Interviewer: A methionine lies among leucine and isoleucine side chains at this site on a DUF86 domain-containing protein from Actinomycetota. The target is: MSRTDDLRLRDILESIDAVNRADALLRAHPQDAEVEQVALDAIHYRVFTIGEAVKGLSPDLRDAHHEVPWSDIARMRDLIGHHYYKLDPQIVRATIGDPIARLRAACAAILAERSEPEDETGFLLSDPVNAKRLLASIERLEAHGEPKPERSD

The starting minibinder, 69 residues long, is: MTPEEFWNSPEGKEFKARILAHLRESGNFTPEEVEEVFRSLKGLISINIKMGVSPQEVQARVNRAMAEQ

Predicted starting complex, target first:
Amino acid sequence: MSRTDDLRLRDILESIDAVNRADALLRAHPQDAEVEQVALDAIHYRVFTIGEAVKGLSPDLRDAHHEVPWSDIARMRDLIGHHYYKLDPQIVRATIGDPIARLRAACAAILAERSEPEDETGFLLSDPVNAKRLLASIERLEAHGEPKPERSD
Amino acid sequence: MTPEEFWNSPEGKEFKARILAHLRESGNFTPEEVEEVFRSLKGLISINIKMGVSPQEVQARVNRAMAEQ
């Protein structure tokens, strides 16, 4: 599994959180047409982003976690597509909640697995207190030595 | 229960008829658009059933949403 997968998983999590925030605005401001317009636009955009990110995940990652219906979730964007504003928005919201919640749980679990320590350094970083101490130690070493010339993400 | 089993069941056929009636009653769609919109909703509902949401629960959510419109 690649760093690109990690970036896409984090993008998925961010987009799901944005959907949840937009949905919360709709609940907090019932019958406010301007809030509805803005929130539904945000949800529509984020569902598109989620679908594209899922399509971009490596086959190896999807095969390793095929309990997640990756293709169905990616297709969710296609099913909504240009019909989003023609569909009753409340029906769309009633049907996307569980798919994106399950996707969120799966992505969070996959990222947690990938951040588990593989060696002593990884183990130390898994504990926030140890991670803070280790990073402070690295900063002191970098202040006295040459830093790495490039960091790729 | 698979989504196919649900939609072929008497319960599923009744639910389909209810959704189609709702879409037609809105007045916002041509008959062709009704079929397209239903196909999209059927797909979304089917994803929920495939993921383990009971057909009764998904119907309740959709029925509530249609009543709020």
């Amino acid at each position: 599994m690649s760093r690109t997968d990690d970036l896409r998983l984090r993008d998925i999590l961010e987009s799901i959180d944005a959907v949840n925030r937009a949905d919360a605005l709709l609940r907090a401001h019932p019958q406010d047409a301007e809030v509805e317009q803005v929130a539904l636009d945000a949800i529509h955009y984020r569902v598109f982003t989620i679908g594209e990110a899922v399509k971009g995940l490596s086959p190896d990652l999807r095969d390793a976690h095929h309990e997640v219906p990756w293709s169905d979730i990616a297709r969710m964007r296609d099913l909504i597509g240009h019909h989003y504003y023609k569909l009753d928005p409340q029906i769309v919201r009633a049907t996307i909640g569980d798919p994106i919640a399950r996707l969120r749980a799966a992505c969070a679990a996959i990222l947690a697995e990938r951040s588990e320590p593989e060696d002593e350094t990884g183990f130390l970083l898994s504990d926030p207190v140890n991670a803070k101490r280790l990073l402070a130690s690295i900063e002191r070493l970098e202040a006295h030595g040459e830093p790495k010339p490039e960091r790729s993400d | 229960m698979t989504p196919e089993e649900f939609w072929n069941s008497p319960e599923g056929k009744e639910f389909k008829a209810r959704i189609l009636a709702h879409l037609r009653e809105s007045g916002n769609f041509t008959p062709e658009e009704v079929e397209e919109v239903f196909r999209s909703l059927k797909g979304l509902i089917s994803i929920n059933i495939k993921m383990g949401v009971s057909p009764q629960e998904v119907q309740a959510r959709v029925n509530r949403a249609m009543a709020e419109q």

How do they meet?

Designer: All structures and binding outcomes here are computed, not measured. The binder's third helix runs across that methionine, Met76, and the target's Leu79, Ile80, Leu87 and Ile91. Its fourth helix also covers Ile91, and salt bridges reach the target's Asp72, Lys86 and Asp98. Each trial mutates the parent, meaning the best binder so far.

Interviewer: With glutamate 33 to phenylalanine, leucine 41 to phenylalanine and asparagine 48 to arginine, does the binder hold more tightly or more loosely?

Designer: Far more loosely, by prediction, with no reliable pose. In the parent, Glu33 pairs with the target's Lys86, Leu41 rests against Leu87 and Ile91, and Asn48 hydrogen-bonds to the Thr95 backbone. Lost charge pairing or added bulk could be responsible.

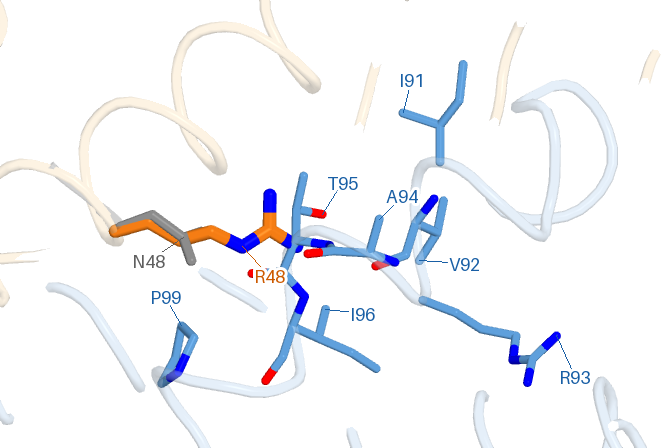
Asparagine 48 to arginine, overlaid on the parent's pose near Thr95 and Pro99, with the old side chain gray, the new one orange and target residues blue. Each close-up shows one of several predicted models, with close polar atoms joined by dashes; some don't hold up in repeat predictions, and the text doesn't count them.

Interviewer: Do methionine 51 to leucine and arginine 64 to glutamate improve complementarity?

Designer: Yes, predicted binding improves, and this becomes the parent. Leu51 keeps methionine's contacts with the target's Pro69, Pro99 and Arg102, including a backbone hydrogen bond to Arg102. Position 64 has no lasting contact either way, so the contacts don't explain the gain.

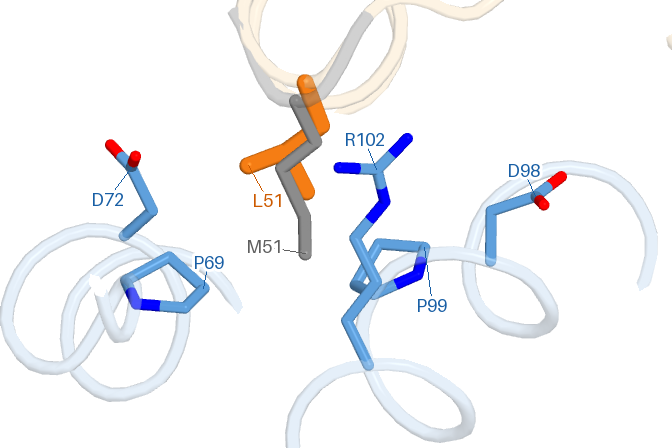
Methionine 51 to leucine, beside the target's Pro69, Pro99 and Arg102.

Interviewer: How do leucine 41 to glutamine, leucine 44 to valine and alanine 65 to valine affect the bound state?

Designer: It is greatly destabilised in the model, and no pose is trustworthy. The parent's Leu44 nestles among the target's Met76, Leu79, Ile80 and Thr95, while Leu41 and Ala65 touch Ile91. Shortening one leucine and making the other polar may weaken this hydrophobic centre.

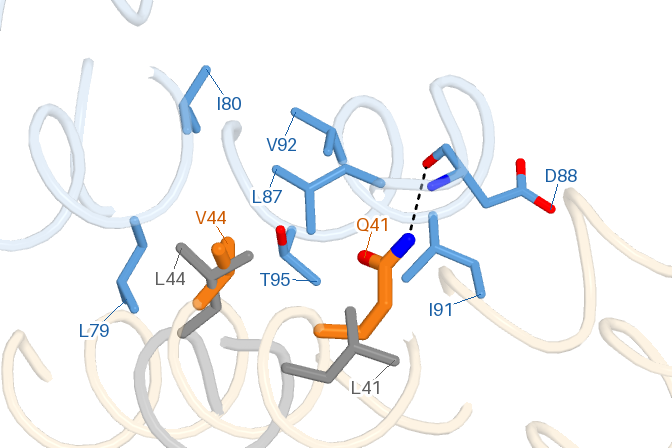
Leucine 44 to valine and leucine 41 to glutamine, near the target's Leu79, Ile80, Leu87 and Ile91.

Interviewer: Is the variant with glutamate 36 to leucine, leucine 44 to alanine and arginine 61 to glutamate an improvement on the parent?

Designer: No, it's a large predicted step backward. The binder gives up salt bridges from position 36 to Lys86 and from 61 to Asp98, and Ala44 only grazes the target's Tyr84 and Thr95. The pose shifts, and the binder's Leu41, Asn48 and Val62 lose packing too, suggesting the removed side chains help seat it.

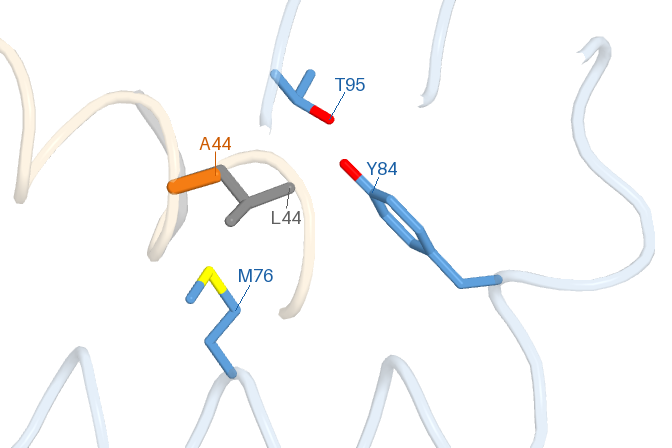
Leucine 44 to alanine near the target's Met76, Tyr84 and Thr95, with the parent overlaid on the new pose.

Interviewer: What's the verdict on glutamate 36 to threonine with arginine 61 to phenylalanine?

Designer: Unfavorable: weaker predicted binding. The same salt bridges go, and Thr36 makes no consistent contact. Phe61 lies against the target's Ala94 and Thr95, and the binder's Val37 gains Leu87, but that packing apparently cannot replace the charge pairs.

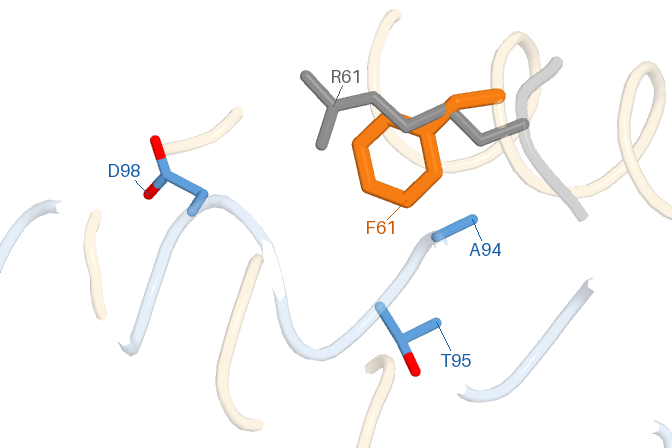
Arginine 61 to phenylalanine, near the target's Ala94, Thr95 and Asp98.

Interviewer: Do phenylalanine 29 to tryptophan, isoleucine 47 to histidine and valine 53 to asparagine tighten or loosen binding?

Designer: They are expected to loosen it greatly. Trp29 adds contact with the target's Leu87, His47 hydrogen-bonds to Asp72, and Asn53 to Asp98. But position 47 leaves Met76, and the binder's Leu41, Leu44 and Asn48 each lose packing. The new polar bonds seem to come at the centre's expense.

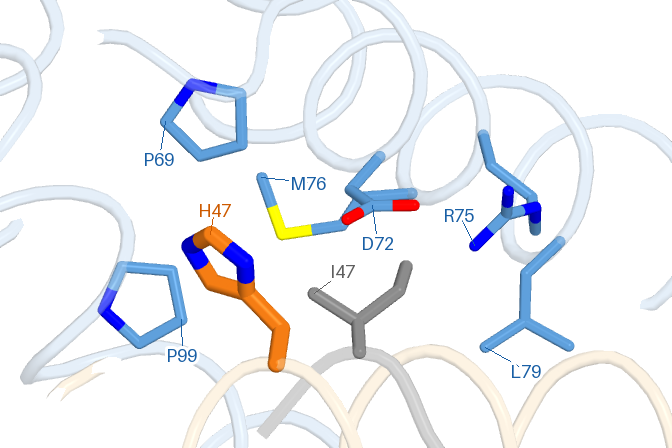
Isoleucine 47 to histidine, near the target's Pro69, Asp72, Met76 and Pro99.

Interviewer: Is the fit better with phenylalanine 29 to leucine, valine 53 to isoleucine and arginine 61 to lysine?

Designer: Yes, modelled binding improves, and all three carry forward. Leu29 still touches the target's Lys86, Ile53 still touches Asp98, and Lys61 preserves the Asp98 salt bridge. The binder's Val37 gains Leu87, while its Gln69 loses a hydrogen bond to Asp88. These conservative mutations may refine the fit, though none can be credited alone.

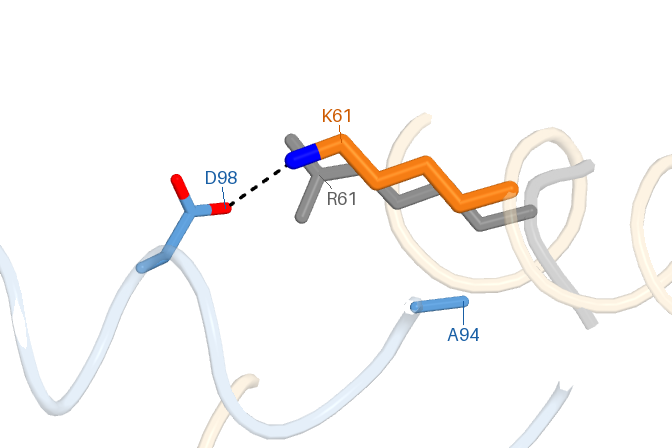
Arginine 61 to lysine, beside the target's Ala94 and Asp98.

Interviewer: What do valine 37 to leucine, serine 40 to methionine and alanine 65 to glutamate do to the bound state?

Designer: They destabilise it, by prediction. Met40 spreads over the target's Leu79, Ile80, Tyr84 and Leu87, and Glu65 adds a salt bridge to Arg93. However, serine's hydrogen bond to the Leu79 backbone disappears, and position 37 lets go of Leu87. Those losses may outweigh the additions.

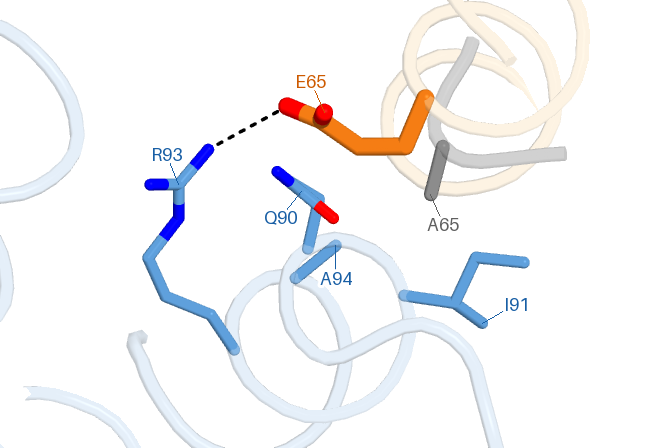
Alanine 65 to glutamate, near the target's Gln90, Ile91 and Arg93.

Interviewer: Do leucine 44 to phenylalanine, isoleucine 53 to valine and lysine 61 to alanine improve on the parent?

Designer: No, predicted binding falls sharply. Phe44 keeps leucine's partners and also reaches the target's Val92 and Ile96, but the binder's Leu41 loses Leu87. Val53 still touches Asp98, whereas Ala61 cannot form the salt bridge. A crowding ring, the missing charge or both could explain it.

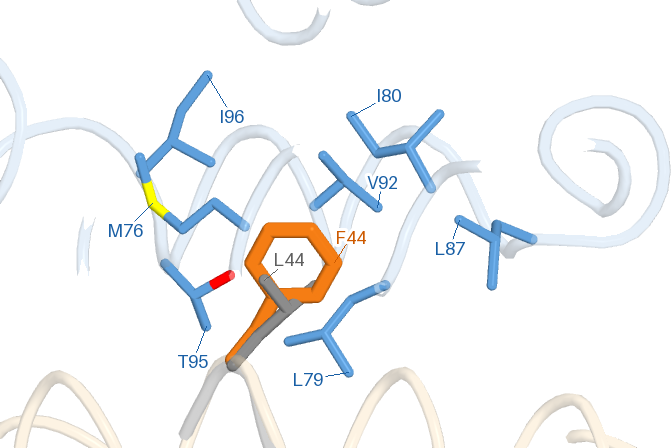
Leucine 44 to phenylalanine, among the target's Met76, Leu79, Ile80, Val92 and Ile96.

Interviewer: And the verdict on glutamate 36 to lysine, asparagine 48 to glutamate and isoleucine 53 to methionine?

Designer: Unfavorable: much weaker computed binding. Positions 36 and 53 keep touching the target's His83 and Asp98, respectively. Glu48 loses the hydrogen bond to Thr95, since a charged carboxylate cannot donate one as asparagine can. The binder's Lys61 also trades its Asp98 salt bridge for the Ala94 backbone. Both losses plausibly matter.

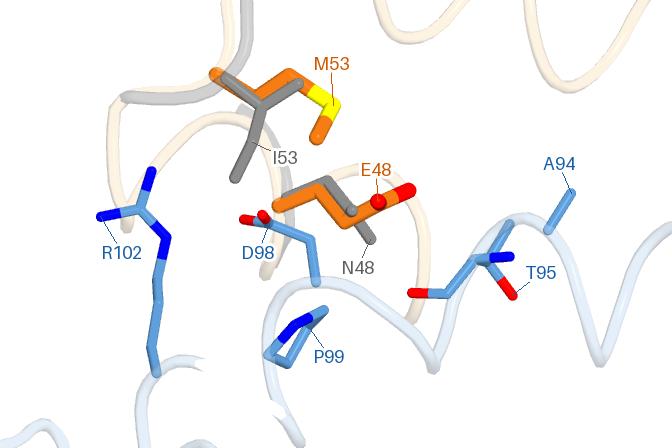
Asparagine 48 to glutamate and isoleucine 53 to methionine, near the target's Thr95, Asp98 and Pro99.

Interviewer: Is binding tighter or looser with lysine 50 to tyrosine and isoleucine 53 to glutamine?

Designer: Looser, the model predicts. Lys50 both lies against the target's Asp72 and pairs with its charge, whereas tyrosine hardly reaches it. Gln53 swaps packing against Asp98 for a hydrogen bond, which apparently doesn't compensate.

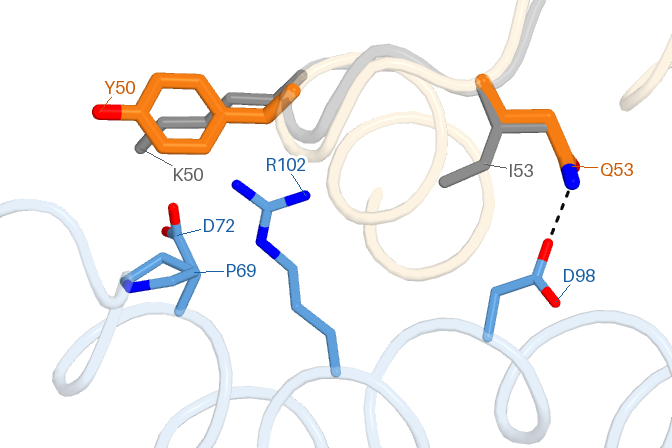
Isoleucine 53 to glutamine and lysine 50 to tyrosine, near the target's Asp98 and Asp72.

Interviewer: Do serine 40 to leucine, isoleucine 47 to lysine and leucine 51 to glutamate improve complementarity?

Designer: No, predicted binding worsens greatly, leaving no credible pose. The parent's Ile47 and Leu51 cover a largely nonpolar stretch formed by the target's Met76, Pro69 and Pro99, where burying charges is probably costly. Leu40 also lacks the hydroxyl that bonds to Leu79.

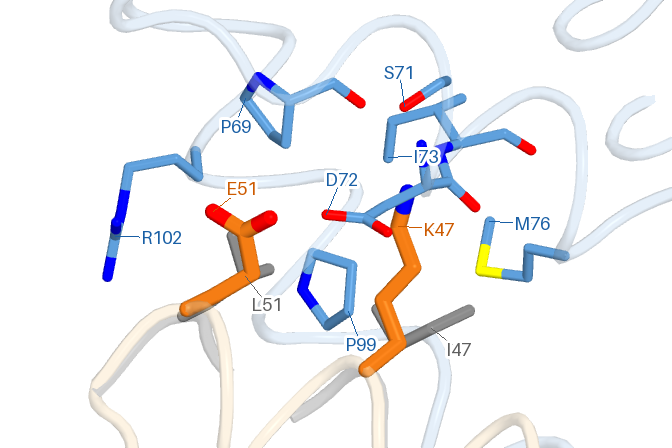
Isoleucine 47 to lysine and leucine 51 to glutamate, overlaid on the parent's pose near the target's Pro69, Met76 and Pro99.

Interviewer: How does the bound state respond to leucine 41 to histidine, leucine 51 to methionine and glutamine 69 to asparagine?

Designer: It is stabilised in the model, giving a new parent. His41 retains the target's Leu87 and Ile91 and adds Asp88, hydrogen-bonding to its backbone. Met51 regains packing against Arg102, Leu44 loses Thr95, and binder position 69 stays uninvolved. Histidine's ability to pack and bond at once is an attractive explanation, but it isn't tested alone.

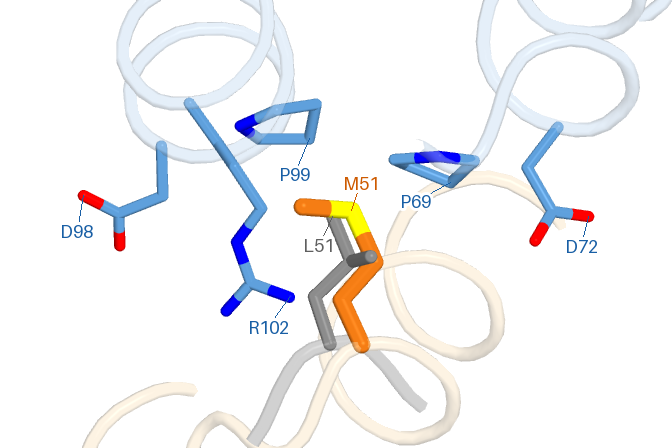
Leucine 51 to methionine, beside the target's Pro69, Pro99 and Arg102.

Interviewer: Is leucine 44 to alanine with isoleucine 47 to tyrosine an improvement?

Designer: No, it's a major predicted setback. Both positions leave the target's Met76 as the binder adopts a different pose, with Ala44 against the target's Asp41 and Tyr45, and Tyr47 against its Phe48. The original pair probably helps hold the helix in place.

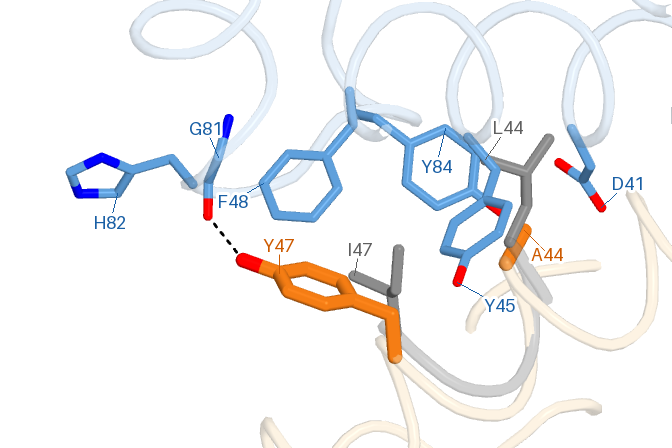
Leucine 44 to alanine and isoleucine 47 to tyrosine near the target's Asp41, Tyr45 and Phe48, with the parent overlaid on the new pose.

Interviewer: What's the verdict on glutamate 36 to glutamine, asparagine 48 to valine and alanine 65 to tryptophan?

Designer: Unfavorable: far weaker predicted binding, with no dependable pose. The parent's Glu36 only brushes the target's His83, so I suspect the other mutations. Valine cannot make Asn48's bond to Thr95, and tryptophan may not fit against Gln90 and Ile91.

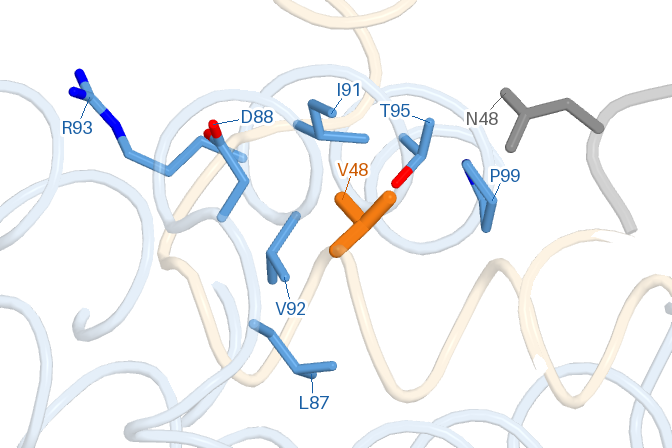
Asparagine 48 to valine, overlaid on the parent's pose near the target's Thr95 and Pro99.

Interviewer: Do isoleucine 47 to leucine, asparagine 48 to aspartate and alanine 65 to leucine bind more tightly or more loosely?

Designer: Much more loosely, by prediction, and the pose is unresolved. Aspartate keeps asparagine's shape but loses the donor for the target's Thr95 and brings negative charge toward Asp98. Leucine's different branching at Met76, or its bulk at Ile91, could also contribute.

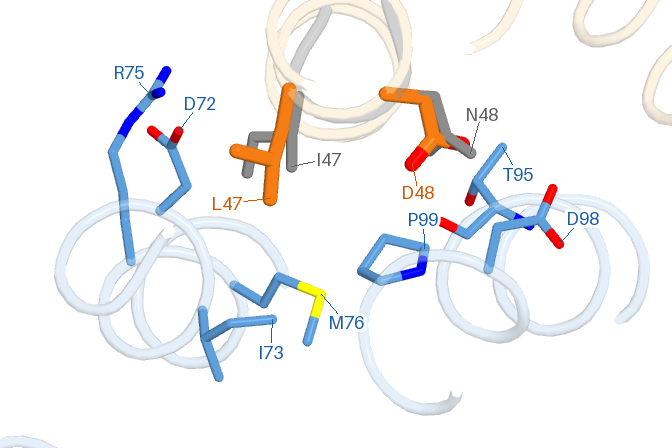
Isoleucine 47 to leucine and asparagine 48 to aspartate, overlaid on the parent's pose near the target's Met76, Thr95 and Asp98.

Interviewer: Which design is best overall?

Designer: The one from the trial introducing His41: MTPEEFWNSPEGKEFKARILAHLRESGNLTPEEVEEVFRSHKGLISINIKMGISPQEVQAKVNEAMAEN

It differs from the start at Leu29, His41, Ile53, Lys61, Glu64 and Asn69. Its predicted binding is far better and its modelled interface is confident, although its Glu57 sits near the like-charged Asp98 of the target.

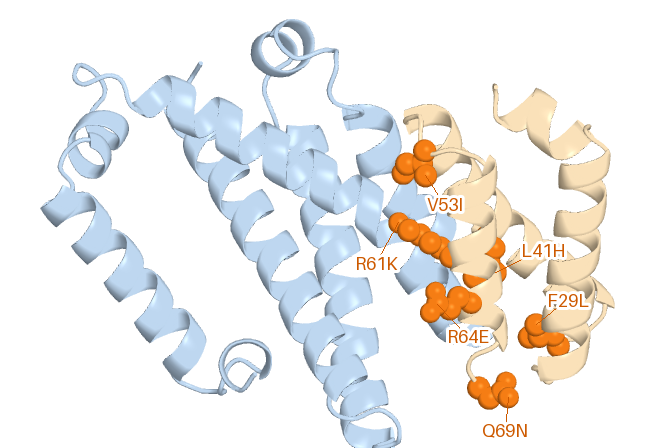
The final complex, target pale blue and binder pale orange, with side chains that differ from the start as orange spheres.

Interviewer: What does this target want from a binder?

Designer: The predictions favor a medium-sized aliphatic centre, with the binder's Leu44 and Ile47 over the target's Met76, and methionine or leucine at 51 against Pro69 and Pro99. Around it they favor side chains that hydrogen-bond to the target's backbone: Ser40 to Leu79, His41 to Asp88 and Asn48 to Thr95. The binder's Val62, Met66 and small Ala65 cover Ile91. At the rim, the favored pairings are Glu33 with the target's Lys86, Lys50 with Asp72, and lysine or arginine at 61 with Asp98.

They disfavor resizing Leu44, putting charges at 47 or 51, replacing Asn48, enlarging Ala65, and trading salt bridges or backbone bonds for extra packing. Because the mutations come in groups, each of these preferences remains an inference.